Student: The target is a pentacotripeptide-repeat region of a PRORP domain-containing protein from Selaginella moellendorffii: MEILRSQLRDLGRPDAQTLVAALKACGSVGALKDGKAIHGELCRFGWETSTPALVTCLVSFYAGCGGSGMADAQLVFDSGTRPGLITWNALVAGYGCQGEAVRGLEMFWLMVEQGVVPDGATFVSLLAACNHAGLVDECDRLWSVMVFRFGIRPSMNHYQCVTNALNRASKAMQ

The starting design is a 71-residue minibinder: NKKKKLLKILEKMIKKQLKTYKKFMKKLEKNDDDETKKKIKKEMEKQQDKQFDEMQEFKEKHLPELFSDDD

Predicted structure:
Amino acid sequence: MEILRSQLRDLGRPDAQTLVAALKACGSVGALKDGKAIHGELCRFGWETSTPALVTCLVSFYAGCGGSGMADAQLVFDSGTRPGLITWNALVAGYGCQGEAVRGLEMFWLMVEQGVVPDGATFVSLLAACNHAGLVDECDRLWSVMVFRFGIRPSMNHYQCVTNALNRASKAMQ
Amino acid sequence: NKKKKLLKILEKMIKKQLKTYKKFMKKLEKNDDDETKKKIKKEMEKQQDKQFDEMQEFKEKHLPELFSDDD
Repeated sequence: MEILRSQLRDLGRPDAQTLVAALKACGSVGALKDGKAIHGELCRFGWETSTPALVTCLVSFYAGCGGSGMADAQLVFDSGTRPGLITWNALVAGYGCQGEAVRGLEMFWLMVEQGVVPDGATFVSLLAACNHAGLVDECDRLWSVMVFRFGIRPSMNHYQCVTNALNRASKAMQ
Repeated sequence: NKKKKLLKILEKMIKKQLKTYKKFMKKLEKNDDDETKKKIKKEMEKQQDKQFDEMQEFKEKHLPELFSDDD
């Protein structure tokens, strides 16, 4: 990390592959501050919006860090054009981990509206978020959407998330 | 009217999926033996696959009625 930071400071124009590698390294250790510095260098050289892979990496980095990074994840996402499944999943998962289940659901329906087909990872994130938030009716609806609308075969993680939400609702009534 | 009946059948299929999972998880909780747990998990997965396949066959059989705008 220190060597990468020094090289980035000394280089006048680093290539995109170097910055992507540095972002992935920051993401693996949750180094929000260092990743913000790399993002600043991307903006300084105008690389961010012309390279869809950088947008995906930045969104994944910020959403993975969570906390104050979620605002930056959303801003980077909004600046990109036609984000792909990995980018959408990163954003949805990030909101879910922050306890912002309603925001995660909003992003999911925008994803569907724009024609991006969700996968099993999308629904694990959504079901987990709704379970955490106690949104039992949304868990039931998401299950129906997953298996019927999108034909996604449920995994143990999907079953565990939805039944945990139902069990928690039953306990709260006692 | 026909669409509403088909959606009710779908809802029952989904409820059965969750009921089956809960049934097998109770069986797993009652057994400590690793070989018995493996057998229970294999049977659970077999039933889950069957239920999912039946739902997909139901969806394919009734696609026109389920996605009709004339209702």

How does it sit?

Tutor: Every structure and outcome here is a computer prediction, with no laboratory measurement behind it. Two binder helices lie against the target, whose contact residues are all numbered above 140; lower numbers mean the binder. The first helix runs along Phe148, Trp143, Tyr159 and Thr163. The second covers Val147 and the loop from Gly151 to Pro154, forming salt bridges with Arg153.

Student: Binder Gln17 hydrogen-bonds to target Trp143, while Phe52 rests against Val147 and that loop. Does the Gln17Met/Phe52His mutant still hold onto the target as well as before?

Tutor: No, it is predicted to hold on less well. The binder sits differently, with Met17 against Tyr159 and His52 touching Trp143, Val147, Phe148 and Pro154. Polar histidine may suit the loop poorly, though either change could be responsible.

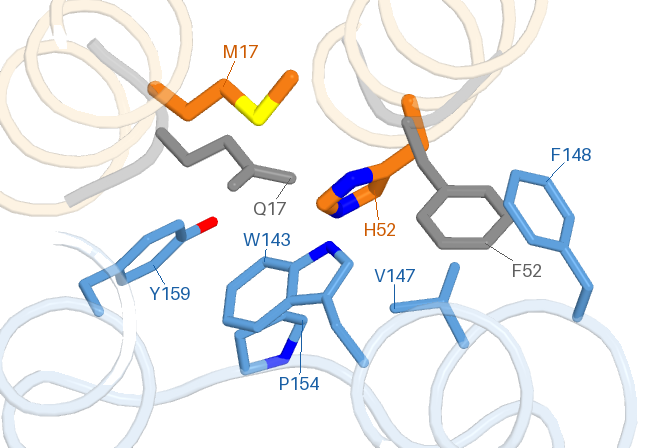
Gln17Met/Phe52His near target Trp143, Val147, Phe148, Pro154 and Tyr159, with the old binder overlaid on the new pose (old side chains gray, new orange, target residues blue). Dashes in these pictures mark polar contacts in a single prediction; the discussion ignores those that don't recur across predictions.

Student: Asp49 forms a salt bridge with Arg153, and Gln56 hydrogen-bonds to Val147's backbone. Is Asp49Glu/Gln56Phe worse at binding than the parent sequence?

Tutor: Yes, it is predicted to be far worse. The mutant cannot be placed reliably, so no contacts explain why.

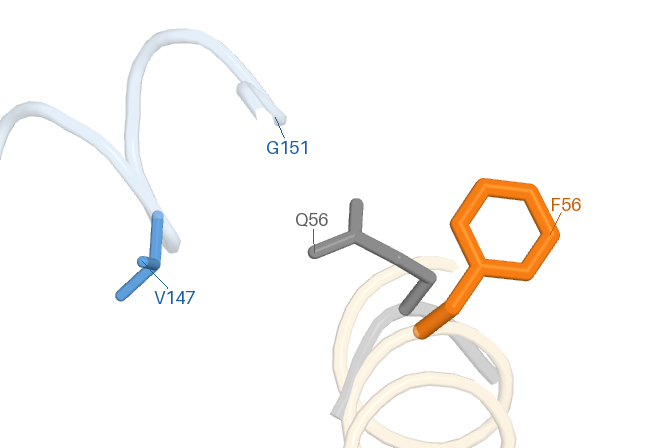
Gln56Phe overlaid on the earlier pose, beside target Val147 and Gly151.

Student: Along the first helix, Gln17 meets Trp143, and Tyr21 lies against Met156, Tyr159 and Thr163. Would Gln17Leu/Tyr21Ile make the binder better?

Tutor: Probably not; it looks far worse, with no dependable binding arrangement. Isoleucine may be too short to replace tyrosine's broad ring.

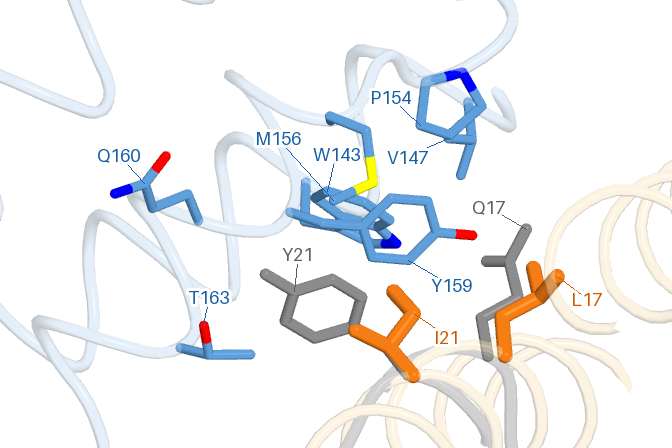
Gln17Leu/Tyr21Ile overlaid on the earlier pose, near target Trp143, Met156, Tyr159 and Thr163.

Student: Leu10 touches Phe148, and Phe52 covers the loop. How does Leu10Phe/Phe52Tyr fare compared with the parent sequence?

Tutor: It fares far worse in the prediction, and its position is uncertain. Both changes add bulk, which may be hard to accommodate.

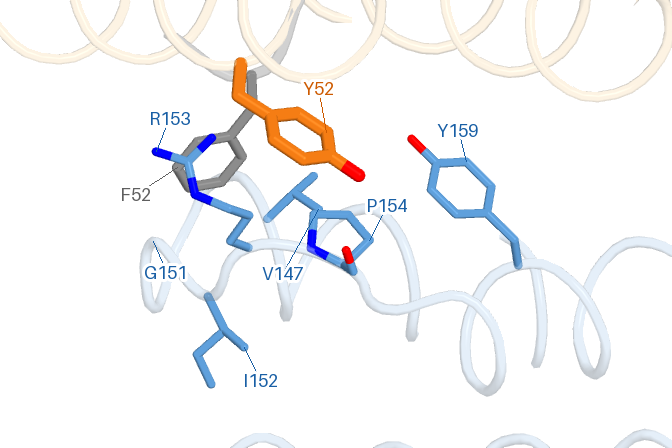
Phe52Tyr overlaid on the earlier pose, near target Val147, Gly151 to Pro154, and Tyr159.

Student: Would Tyr21Gln/Phe52Tyr, altering the rings against Tyr159 and the loop respectively, strengthen the grip?

Tutor: No, the predicted grip is much weaker, and no trustworthy pose emerges. Glutamine gives up an aromatic surface, while the hydroxyl added at 52 may lack room or a partner.

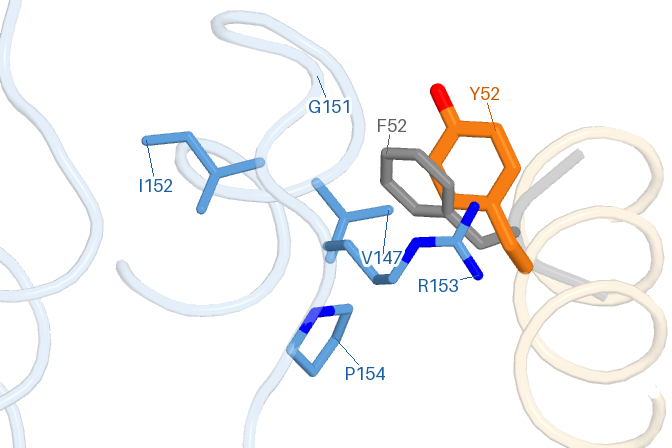
Phe52Tyr beside target Val147 and Gly151 to Pro154.

Student: Gln17Met/Gln56Met replaces the glutamines that hydrogen-bond to Trp143 and Val147's backbone. Does this mutant hold on as well as before?

Tutor: Yes, and it is predicted to hold even better, so it becomes the parent sequence. Met17 nestles against Trp143 and Pro154, and Met56 against Gly151. Flexible, nonpolar side chains plausibly suit this largely hydrophobic patch, though neither change can be credited alone.

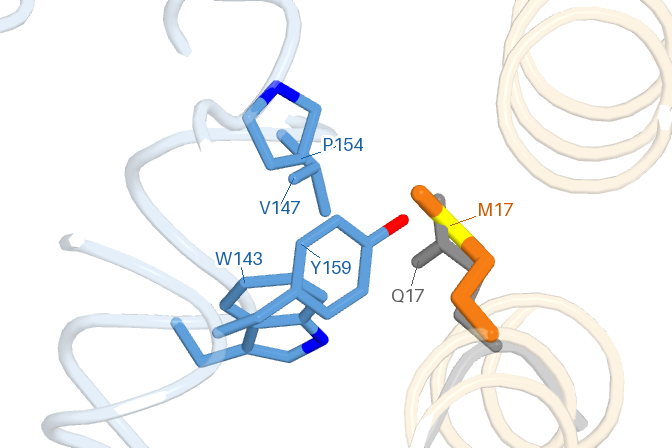
Gln17Met among target Trp143, Val147, Pro154 and Tyr159.

Student: In this parent sequence, Ile14 touches Trp143 and Val147, and Tyr21 spans Met156, Tyr159, Gln160 and Thr163. Is Ile14Thr/Tyr21Glu worse at binding?

Tutor: Yes, its computed binding is far worse. Thr14 keeps Val147 and makes a backbone hydrogen bond to Trp143, but Glu21 reaches only Tyr159 and Thr163. Elsewhere, Leu7 and Met17 gain contacts, while Lys22 and Phe67 lose theirs. Smaller, more polar residues probably cover these target helices poorly.

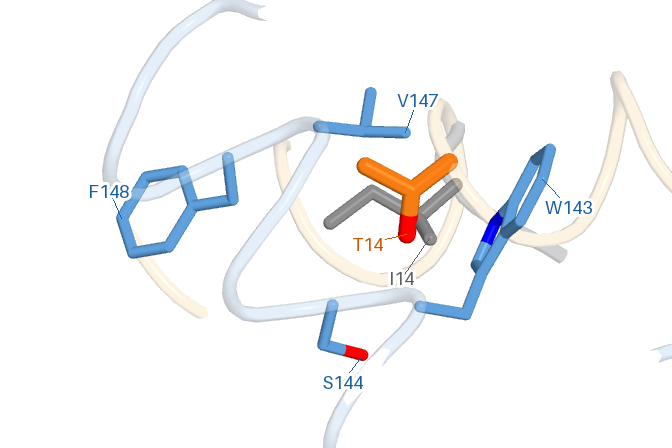
Ile14Thr beside target Trp143, Ser144, Val147 and Phe148.

Student: Leu18 sits against Trp143, Tyr159 and Val162, and Gln48 against Tyr159. Would Leu18Ala/Gln48Glu improve the binder?

Tutor: Probably not; it looks far worse. The pose shifts, bringing Ala18 to Met156 and Tyr159, and Glu48 into a salt bridge with Arg153. That charge pair may not repay the loss of leucine's packing.

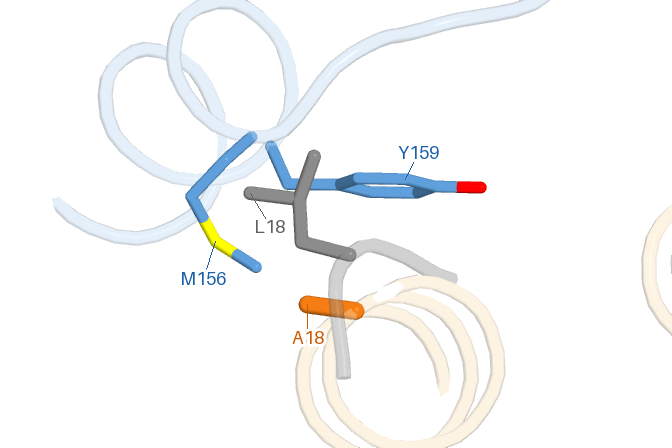
Leu18Ala near target Met156 and Tyr159, with the old binder overlaid on the new pose.

Student: Ile14 contacts Trp143 and Val147, while Lys22 leans on Thr163. How does Ile14Leu/Lys22Met fare?

Tutor: It fares better in the prediction and becomes the parent sequence. Leu14 touches Trp143, Ser144 and Val147, with a backbone hydrogen bond to Trp143, and Met22 stays on Thr163. Leu18 loses Tyr159, and Met55 loses Val147. Leucine's branching may fit better, and methionine offers reach without charge, but their contributions cannot be separated.

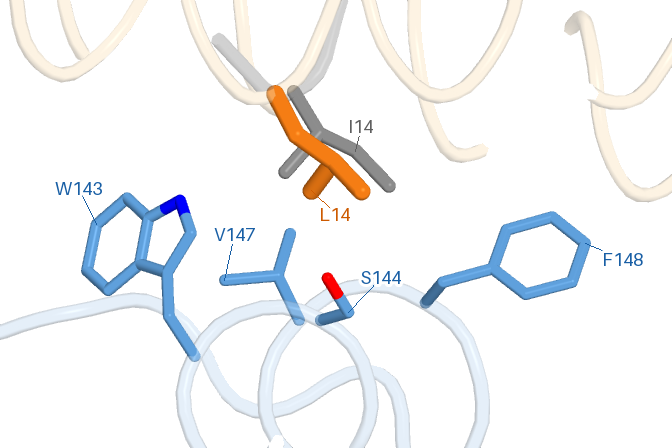
Ile14Leu beside target Trp143, Ser144, Val147 and Phe148.

Student: Leu18 now meets Trp143, Val162 and Thr163, and Phe52 still covers Val147 and the loop. Would Leu18Thr/Phe52Arg tighten the grip?

Tutor: No, it is expected to weaken it greatly, and the binder finds no convincing placement. Arginine could be repelled by target Arg153, and threonine offers less hydrophobic surface.

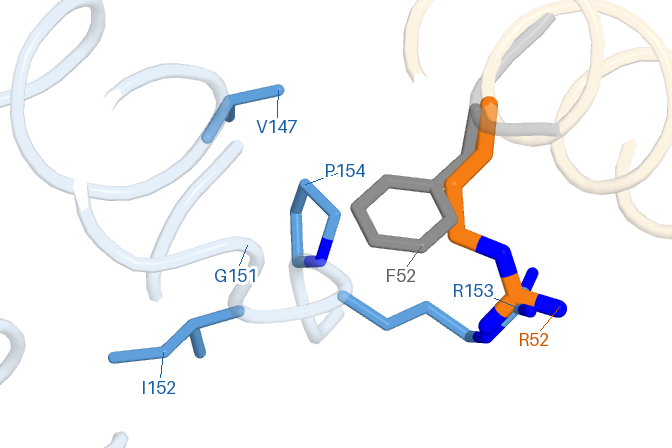
Phe52Arg overlaid on the earlier pose, beside target Val147 and Gly151 to Pro154.

Student: Lys38 has no consistent contact with the target, whereas Asp49 pairs with Arg153. Does Lys38Ala/Asp49Asn still hold on as well?

Tutor: Yes, about as well by prediction, and the parent sequence stays. Ala38 likewise makes no lasting contact, and Asn49 hydrogen-bonds to Arg153. The charge at 49 seems dispensable, perhaps because binder Asp53 also pairs with that arginine.

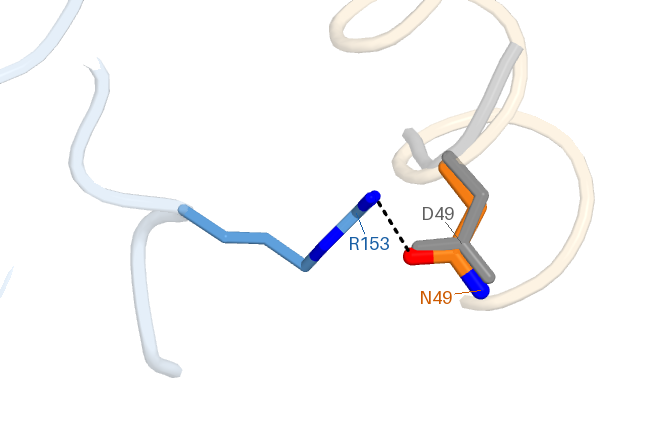
Asp49Asn beside target Arg153.

Student: Leu14 lies on Trp143, Ser144 and Val147, and Phe52 reaches along the loop to Pro154. Is Leu14Phe/Phe52Met worse at binding?

Tutor: Yes, far worse as modelled. Phe14 adds Phe148, while Met52 loses Pro154. Leu18, Met25 and Asp49 also gain interactions, so the contacts do not readily explain the drop.

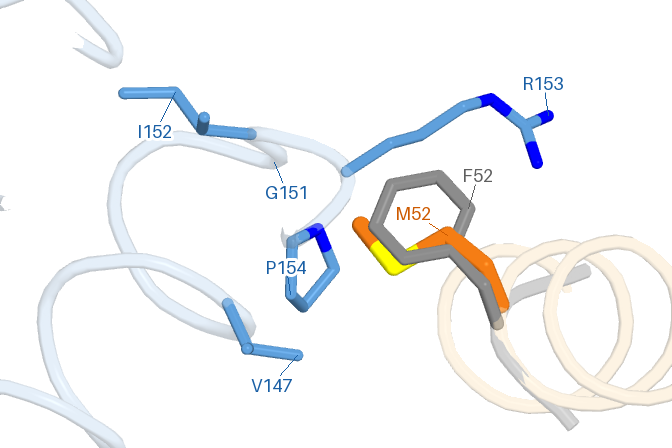
Phe52Met beside target Val147 and Gly151 to Pro154.

Student: Leu18 touches Trp143, Val162 and Thr163, and Phe67, late in the second helix, touches Phe148. Would Leu18Trp/Phe67Val make a better binder?

Tutor: Probably not; it looks much worse. Trp18 hydrogen-bonds to Thr163 and reaches Leu166, while Val67 has no stable contact. Leu14 gains Phe148 and Met55 regains Val147, but Leu14 loses its hydrogen bond, and Met17 leaves Trp143 and Val147. The bulky tryptophan may displace the first helix.

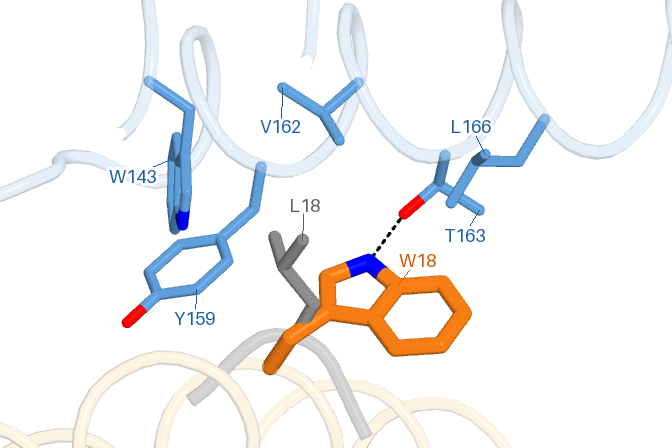
Leu18Trp among target Trp143, Tyr159, Val162, Thr163 and Leu166.

Student: Tyr21 rests on the target helix carrying Tyr159, and Phe52 on the loop. How does Tyr21Val/Phe52Tyr compare with the parent sequence?

Tutor: It is predicted to fare far worse, without a reliable pose. Valine probably cannot span tyrosine's footprint. Phe52Tyr is again suspect, but always has a companion change.

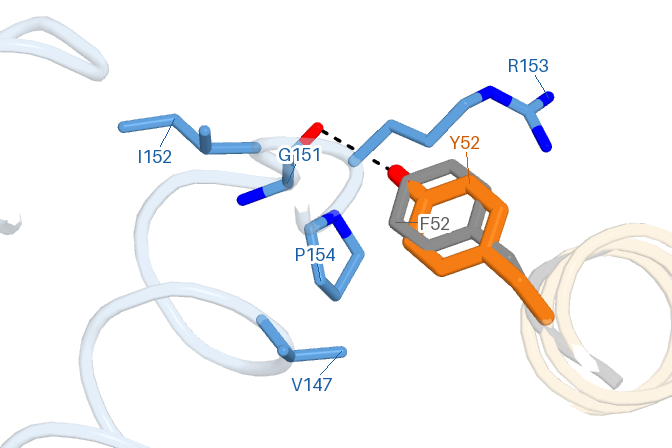
Phe52Tyr near target Val147 and Gly151 to Pro154.

Student: Tyr21His/Phe52His keeps rings at the positions facing that same helix and loop. Would it strengthen the grip?

Tutor: No, the computed grip is far weaker, and the placement is unresolved. A ring alone seems insufficient at one or both sites, perhaps because histidine is smaller and more polar.

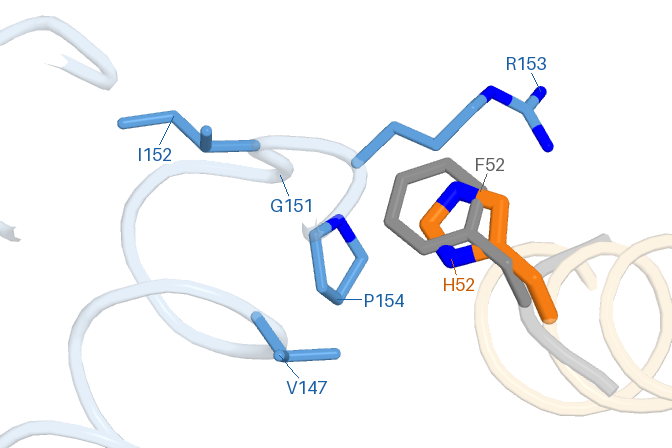
Phe52His overlaid on the earlier pose, beside target Val147 and Gly151 to Pro154.

Student: Which design comes out best overall?

Tutor: The one carrying Ile14Leu/Gln17Met/Lys22Met/Gln56Met, predicted to be far better than the start, with a confidently modelled interface: NKKKKLLKILEKMLKKMLKTYMKFMKKLEKNDDDETKKKIKKEMEKQQDKQFDEMMEFKEKHLPELFSDDD

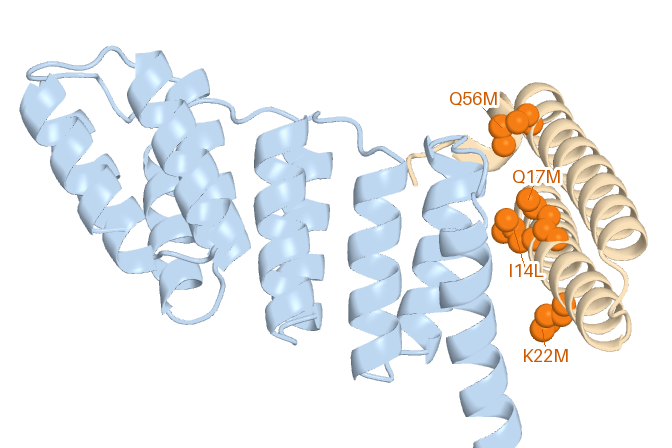
The final complex, with the target pale blue, the binder pale orange and the side chains changed from the start as orange spheres.

Student: What does this target want from a binder?

Tutor: The predictions favor closely fitted hydrophobic packing. On the first helix, that means leucines at 14 and 18 and methionine at 17 around target Trp143, tyrosine at 21 across Met156 to Thr163, and methionine at 22 beside Thr163. On the second, they favor phenylalanine at 52 and methionine at 56 against the loop, with aspartate or asparagine at 49 facing Arg153.

They argue against replacing Tyr21 or Phe52, even with similar rings, shrinking or enlarging Leu18, or putting charge at 21 or 52. Because every mutant pairs two changes, each of these preferences remains an inference.